Student: The target is acyl carrier protein from Mesangiospermae: MASLFTTSVTHLPSRLTSTQFTMAEPETLKIVQTTIAKQLSIDDDETTVAPATKFVDLGADSLDTVEILMALEEQFGVSIGESGAENISTVQDAADQIQKVKAADA

The starting antibody Fv, numbered sequentially along each chain, is: VH: QVQLVQSGAEVKKPGSSVKVSCKASGGTFHRFGTHWVRQAPGQGLEWMGGIFLFLNTEDYNQRFKGRVTITADESTSTAYMELSSLRSEDTAVYYCARSRRIGRYSHLVAYWGQGTLVTVSS VL: DIVMTQTPLSLSVTPGQPASISCRSSQSFVYGNRESRFHWYLQKPGQSPQLLIYFVSNRYSGVPDRFSGSGSGTDFTLKISRVEAEDVGVYYCMQIRQDILTFGQGTKLEIK

Predicted complex (target, then binder):
């Protein structure tokens, strides 16, 4: 009388969580919105600097945009890579890129 | 201590194109704008356009109506300005210039190449 | 279209005397209370332009304290308290607005 009990412990599959980019946490997004408003001297009104708002619609030119991204890098202690900035056009895009780089540095 | 060294003088015929290079040594390129400014004999400074690699953007003086193309090769630290459909009034010294930062003040166009004379004559 | 108008277009100054150059912009910087992206350049004879004053009033490295800049809105001024022989050249104002760089027409400074 032999009861063969096979315990095959397979690795739990790693979570395939997603898309090819990191979505920003609410806290990160809020800090990004506040920083952008400060850099552009806009009242900190979430309806004015909304996640979907484009930088150009806030009156930012290319120089303003570079200054915003540099201020965000300082704020979060990260560095946006050479190709990380070229597809940033909205507040959400900037927050997502910051979140992505934070996660990579962690 | 950025130094900008431009390509040598050129003589061109009307209707042709010229491409001027600007090689930078020292400093960081990716985050600073490169601009092209020309000066016709006895005349003032005229901005032609600029490029920001970090944002992958370019801006042009509309006076040139698409005759100017500005590019950069980050791997060789070299910017380029190409001017097409040359005319005699395009005879000028062409300068490249690059921005820098001092404290919180960014995008200061402070580094200048030696200039490249382009002569357009039949 | 931004137009930068310098006055005078030409100055002839006895060494040791002051000089003043005005620049008027047809449009000012439009975004909030941001500092004006307004600068002064000097082009000495046979040389490339060099940055002299940045953001209205800040002297660039190596610029003597006899140079000063001031202004706001659309009106800006460069002053030289005591002109020296080495100050000869053409002075340009420049403004950056909406990614466009605009130079004034230049002011030629000569020694009398």
């Amino acid at each position: 009388m032999a009861s063969l009990f096979t315990t095959s412990v397979t690795h739990l599959p790693s979570r395939l969580t997603s898309t090819q980019f990191t979505m920003a946490e609410p806290e990160t997004l809020k800090i990004v919105q506040t920083t952008i408003a400060k850099q552009l001297s806009i009242d900190d009104d979430e309806t004015t600097v909304a996640p979907a708002t484009k930088f150009v619609d806030l009156g930012a030119d290319s120089l303003d945009t570079v200054e915003i991204l540099m201020a965000l890098e300082e704020q979060f202690g990260v560095s946006i890579g050479e190709s990380g900035a070229e597809n940033i056009s909205t507040v959400q895009d900037a927050a997502d890129q910051i979140q992505k780089v934070k996660a990579a540095d962690a | 201590q950025v130094q900008l060294v431009q390509s040598g003088a050129e003589v061109k015929k009307p209707g042709s194109s010229v491409k001027v290079s600007c090689k930078a040594s020292g400093g960081t390129f990716h985050r600073f704008g490169t601009h092209w400014v020309r000066q016709a004999p006895g005349q003032g400074l005229e901005w032609m356009g600029g490029i920001f690699l970090f944002l992958n953007t370019e801006d042009y003086n509309q006076r040139f109506k698409g005759r100017v193309t500005i590019t950069a090769d980050e791997s060789t630290s070299t910017a380029y300005m190409e001017l097409s459909s040359l005319r005699s009034e395009d005879t000028a010294v062409y300068y490249c210039a690059r921005s820098r930062r001092i404290g919180r003040y960014s995008h200061l166009v402070a580094y200048w190449g030696q200039g490249t004379l382009v002569t357009v004559s039949s | 279209d931004i137009v930068m108008t310098q006055t005078p277009l030409s100055l002839s100054v006895t060494p040791g005397q002051p000089a003043s150059i005005s620049c008027r912009s047809s449009q000012s910087f439009v975004y909030g209370n941001r500092e004006s992206r307004f600068h002064w350049y000097l082009q000495k004879p046979g040389q490339s332009p060099q940055l002299l004053i940045y953001f209205v009033s800040n002297r660039y490295s190596g610029v003597p304290d006899r140079f000063s800049g001031s202004g706001s809105g659309t009106d800006f001024t460069l002053k030289i308290s005591r002109v020296e022989a080495e100050d000869v050249g053409v002075y340009y104002c420049m403004q950056i607005r909406q990614d466009i760089l605009t130079f004034g027409q230049g002011t030629k400074l000569e020694i009398k």

Tutor: The structures and binding effects here, however plausible, are computed rather than measured.

Student: Does the mutant with L:N33->Y and L:I96->V bind worse than the start?

Tutor: Yes, it is predicted to bind worse. Originally, L:N33 hydrogen-bonds to target S41 and L:I96 rests against L63 (unprefixed residues are the target's). The mutant cannot be placed reliably, so its contacts offer no explanation. The start remains the incumbent.

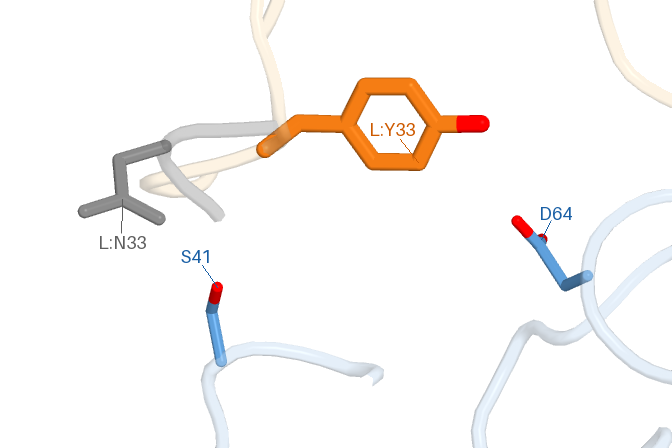
L:N33->Y laid onto the earlier pose near S41 and D64, with the old side chain gray, the new one orange and target residues blue. Here and below, any dashes link polar atoms that lie close in one sampled model; only those that persist from model to model count as bonds in the text.

Student: Could H:F54->W with L:R37->K give a tighter hold?

Tutor: Yes, the modelled hold is tighter, making this the incumbent. Tryptophan keeps phenylalanine's contacts with V66, L69, I80 and A85, reaches M70, E73 and E82, and hydrogen-bonds to the G81 backbone. Lysine retains salt bridges to D61 and D64 but gives up E67 and L63. The larger ring plausibly helps, though neither mutation is tested alone.

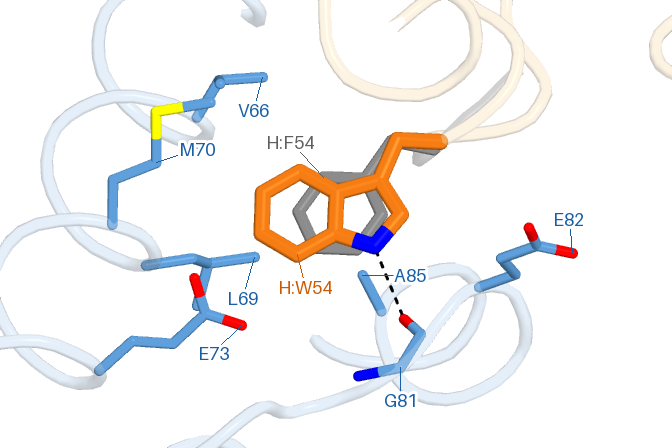
H:F54->W among V66, L69, M70, E73, G81, E82 and A85.

Student: Say we introduce H:F52->V. Gain, loss or no real change?

Tutor: A large predicted gain, and it carries forward. Phenylalanine lies against L63, whereas valine only grazes S62, L63 and V66. Meanwhile, H:R101 gains a salt bridge to E67 and H:H107 a hydrogen bond to D61. Removing bulk may let the neighbouring CDR-H3 loop settle against these acids.

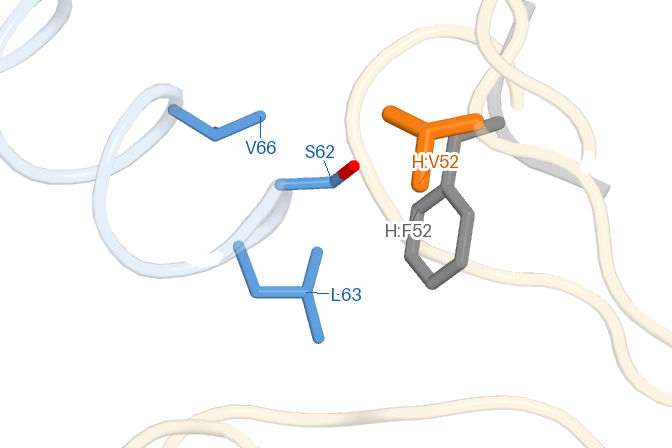
H:F52->V beside S62, L63 and V66.

Student: Does H:R31->Q leave binding unchanged?

Tutor: No, computed binding goes down. This CDR-H1 arginine forms a salt bridge with E73 on a target helix. Neutral glutamine makes only glancing contact there, so the lost charge pair is the likely cost.

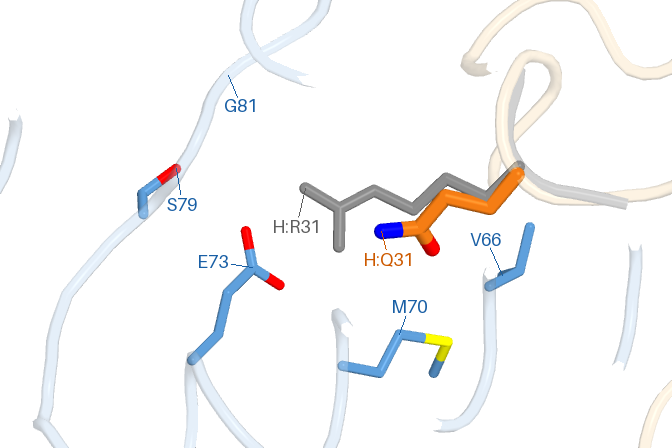
H:R31->Q near V66, M70 and E73.

Student: What is the effect of H:W54->L with H:H107->G?

Tutor: Negative, and strongly so in the prediction. Leucine retains only V66, E82 and A85 from tryptophan's patch and cannot bond to G81. Glycine loses histidine's hydrogen bonds to D61 and D64 and hardly reaches L63. Both smaller residues could contribute.

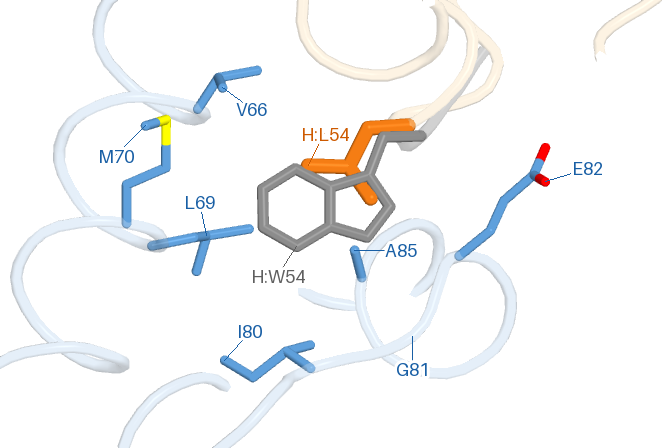
H:W54->L with V66, L69, M70, I80, G81, E82 and A85.

Student: Is the binder worse after H:H107->F alone?

Tutor: Yes, it is expected to bind worse. Phenylalanine lies against V66 instead of D61, L63 and D64, and H:R101 stops packing against E67. A ring without histidine's hydrogen-bonding nitrogens apparently suits this acidic spot less well.

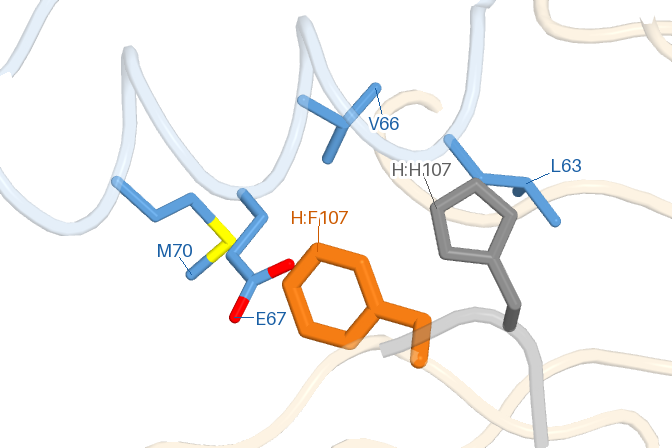
H:H107->F near L63, V66, E67 and M70, with the old binder laid onto the new pose.

Student: Could L:F29->Y tighten the hold?

Tutor: No, the predicted hold stays similar, so the incumbent stands. Phenylalanine only brushes G59, and tyrosine finds no lasting contact. Its added hydroxyl seems to have no partner at this edge of the interface.

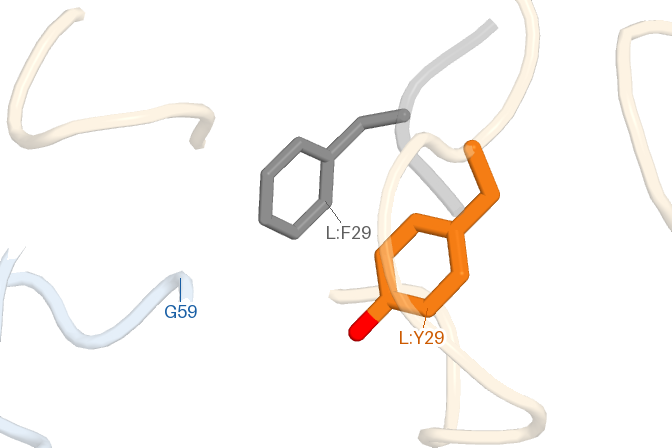
L:F29->Y near G59.

Student: Suppose we make L:K37->Y and L:Q98->G. Gain, loss or neither?

Tutor: A large computed loss. Tyrosine replaces lysine's salt bridges to D61 and D64 with a hydrogen bond to D64, and H:H107 loses its bonds to both acids. Position L:98 scarcely meets D61 before or after. That points toward the missing positive charge, although glycine could also loosen CDR-L3.

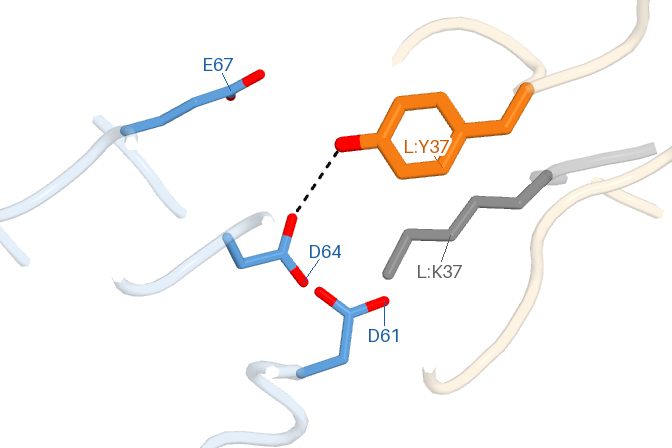
L:K37->Y facing D61, D64 and E67.

Student: Is binding unchanged by L:R34->D with L:D99->S?

Tutor: No, predicted binding falls sharply. Arginine hydrogen-bonds to the backbones of L40, L58 and G59, while aspartate makes no stable contact and brings negative charge toward an acidic target. Serine at L:99 keeps the hydrogen bonds to S62 and adds a backbone bond to D61, but no longer packs against S62. Either change may be costly.

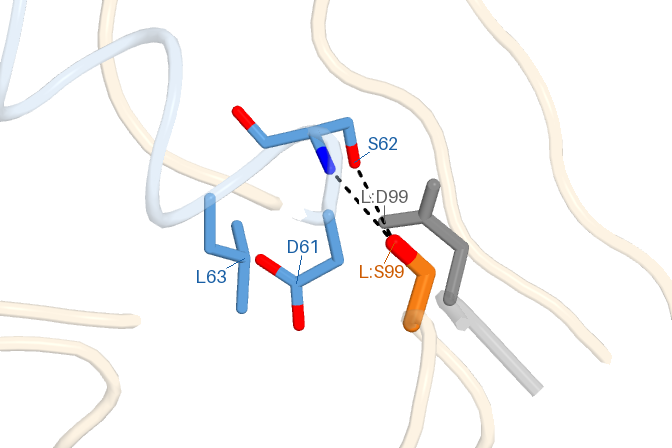
L:D99->S beside D61, S62 and L63.

Student: How would you sum up H:R31->Y?

Tutor: Strongly negative, by prediction. Tyrosine leans on M70 in place of the salt bridge to E73. As with glutamine, a neutral residue seems unable to make up for arginine's charge.

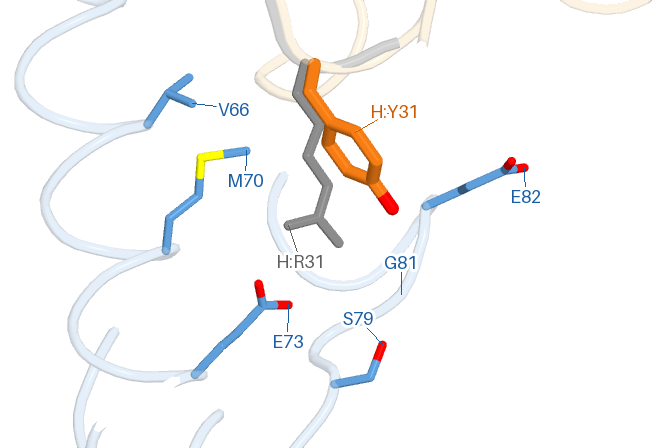
H:R31->Y near V66, M70, E73 and E82.

Student: Does L:Y31->F with L:D99->S bind worse than the incumbent?

Tutor: Yes, far worse, as modelled. Phenylalanine keeps tyrosine's contact with G59 but loses L58. Serine again gives up packing against S62. Removing aspartate's negative charge from beside D61 sounds helpful, yet any such benefit appears outweighed in this pair.

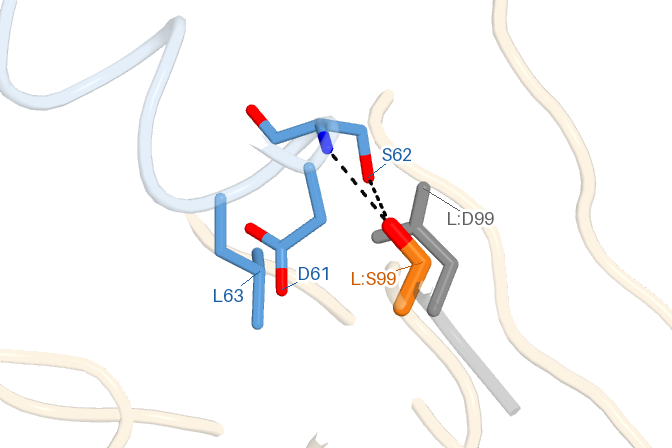
L:D99->S with D61, S62 and L63.

Student: Could pairing L:Y31->F with H:H107->G strengthen the grip?

Tutor: No, a looser grip is expected. Here phenylalanine keeps both L58 and G59, while glycine again forfeits the bonds to D61 and D64. Each mutation fares worse with its earlier partner, which hints that H:W54->L and L:D99->S carry costs of their own.

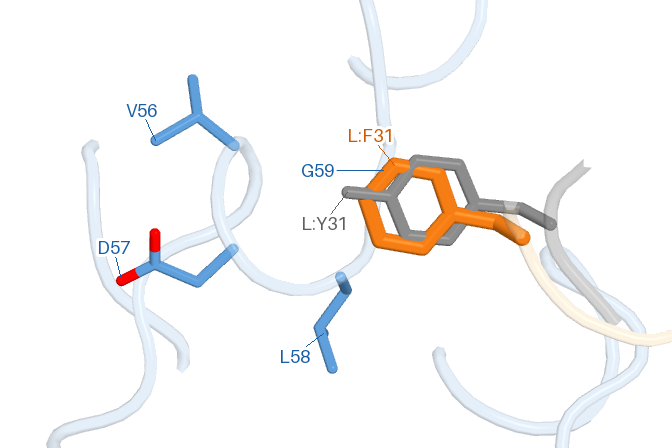
L:Y31->F alongside V56, D57, L58 and G59.

Student: Say we build in H:H30->S and H:G33->A. Gain, loss or little change?

Tutor: A predicted gain, and this mutant becomes the incumbent. Histidine's packing and backbone bond at E82 give way to a serine hydrogen bond with that residue. Alanine's methyl group meets L63, which glycine hardly reaches, though H:H107 loses its bond to D64. Filling a small hydrophobic gap may help, but the mutations arrive together.

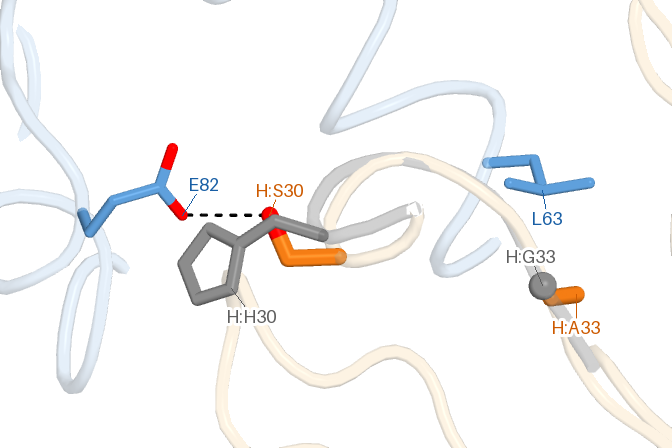
H:H30->S and H:G33->A with L63 and E82.

Student: Do H:R101->N and L:D99->N leave binding as it is?

Tutor: No, computed binding drops steeply. Asparagine at H:101 offers E67 only a hydrogen bond, losing arginine's salt bridge and its packing against E67 and M70. At L:99, asparagine preserves the contacts with D61 and S62, although H:T57 loses its bond to S62. Losing arginine is the more visible explanation, but it is not isolated.

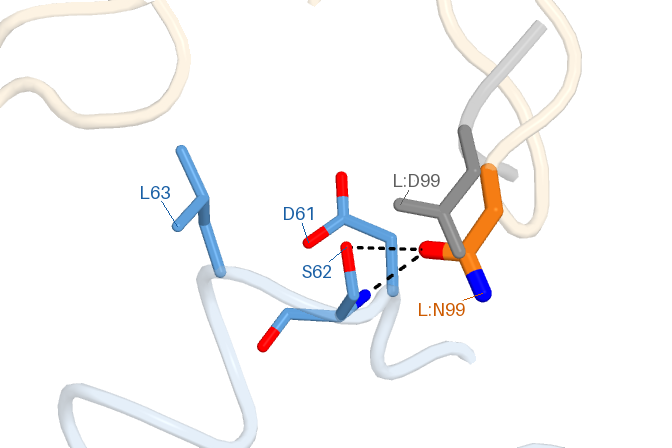
L:D99->N beside D61, S62 and L63.

Student: What is the effect, briefly, of H:H107->E with L:D99->S?

Tutor: Negative, by a wide predicted margin. Glutamate keeps L63 and bonds to the D64 backbone, but loses histidine's bond to D61 and puts a negative charge near both acids. Repulsion probably contributes. Serine also sheds aspartate's packing against D61 and S62.

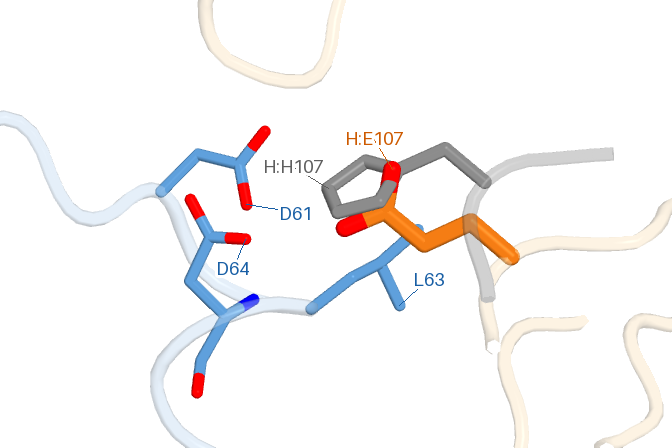
H:H107->E near D61, L63 and D64.

Student: Is binding worse after H:S30->G and H:S106->K?

Tutor: No, it is predicted to be about the same, and the incumbent stays. The serines touch E82 and E67 respectively, while neither replacement holds a steady contact. H:H107 shifts its hydrogen bond from D61 to E67, perhaps compensating.

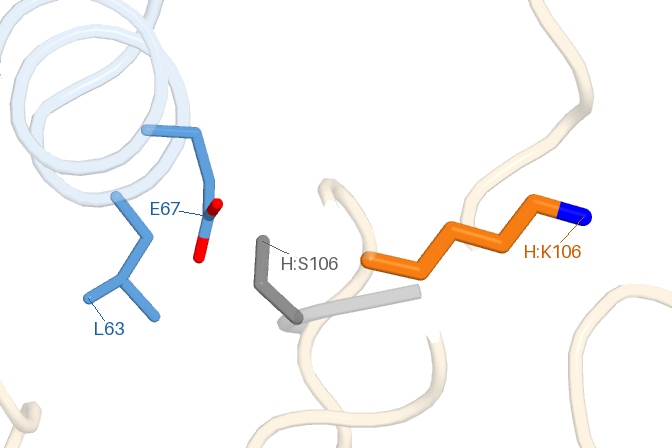
H:S106->K near L63 and E67.

Student: Could H:S30->G alone give a tighter hold?

Tutor: No, the modelled hold stays similar, so serine is retained. Its hydrogen bond to E82 disappears at little apparent cost. The earlier gain may therefore owe more to H:A33, or to removing histidine, than to that bond.

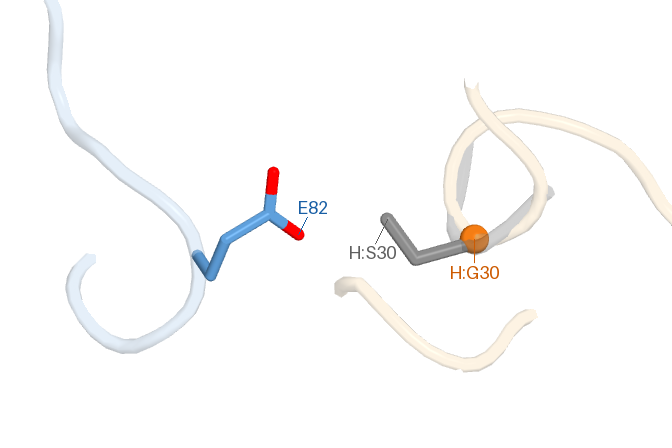
H:S30->G near E82.

Student: Which design ranks best overall?

Tutor: The incumbent carrying H:H30->S, H:G33->A, H:F52->V, H:F54->W and L:R37->K. It is predicted to bind far better than the start, with a confidently modelled interface: VH: QVQLVQSGAEVKKPGSSVKVSCKASGGTFSRFATHWVRQAPGQGLEWMGGIVLWLNTEDYNQRFKGRVTITADESTSTAYMELSSLRSEDTAVYYCARSRRIGRYSHLVAYWGQGTLVTVSS VL: DIVMTQTPLSLSVTPGQPASISCRSSQSFVYGNRESKFHWYLQKPGQSPQLLIYFVSNRYSGVPDRFSGSGSGTDFTLKISRVEAEDVGVYYCMQIRQDILTFGQGTKLEIK

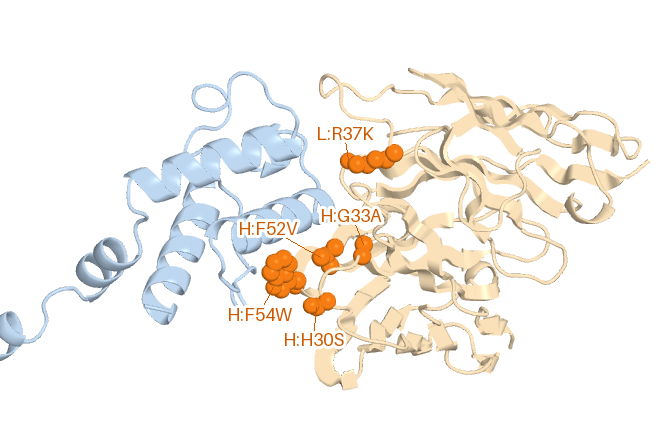
The whole final complex, with the target pale blue, the binder pale orange and side chains that differ from the start as orange spheres.

Student: What does this target want from a binder?

Tutor: The predictions favor positive charges and hydrogen-bond donors facing its acids: H:R31 at E73, H:R101 at E67, and L:K37 and H:H107 at D61 and D64. On the hydrophobic surface, they favor a broad tryptophan at H:54 across V66, L69, M70 and I80, but compact H:V52 and H:A33 near L63. They also favor keeping L:R34 and L:Y31 around L58 and G59, and L:D99 against S62 despite neighbouring D61. Single mutations support the choices at H:31, H:52 and H:107, while the rest come from pairs.

Positions L:29, H:30 and H:106 appear to tolerate some change. The predictions argue against an aromatic ring at H:52, shrinking H:54, neutralizing the salt bridges, stripping H:107 of its hydrogen bonds, or placing acids at H:107 or L:34.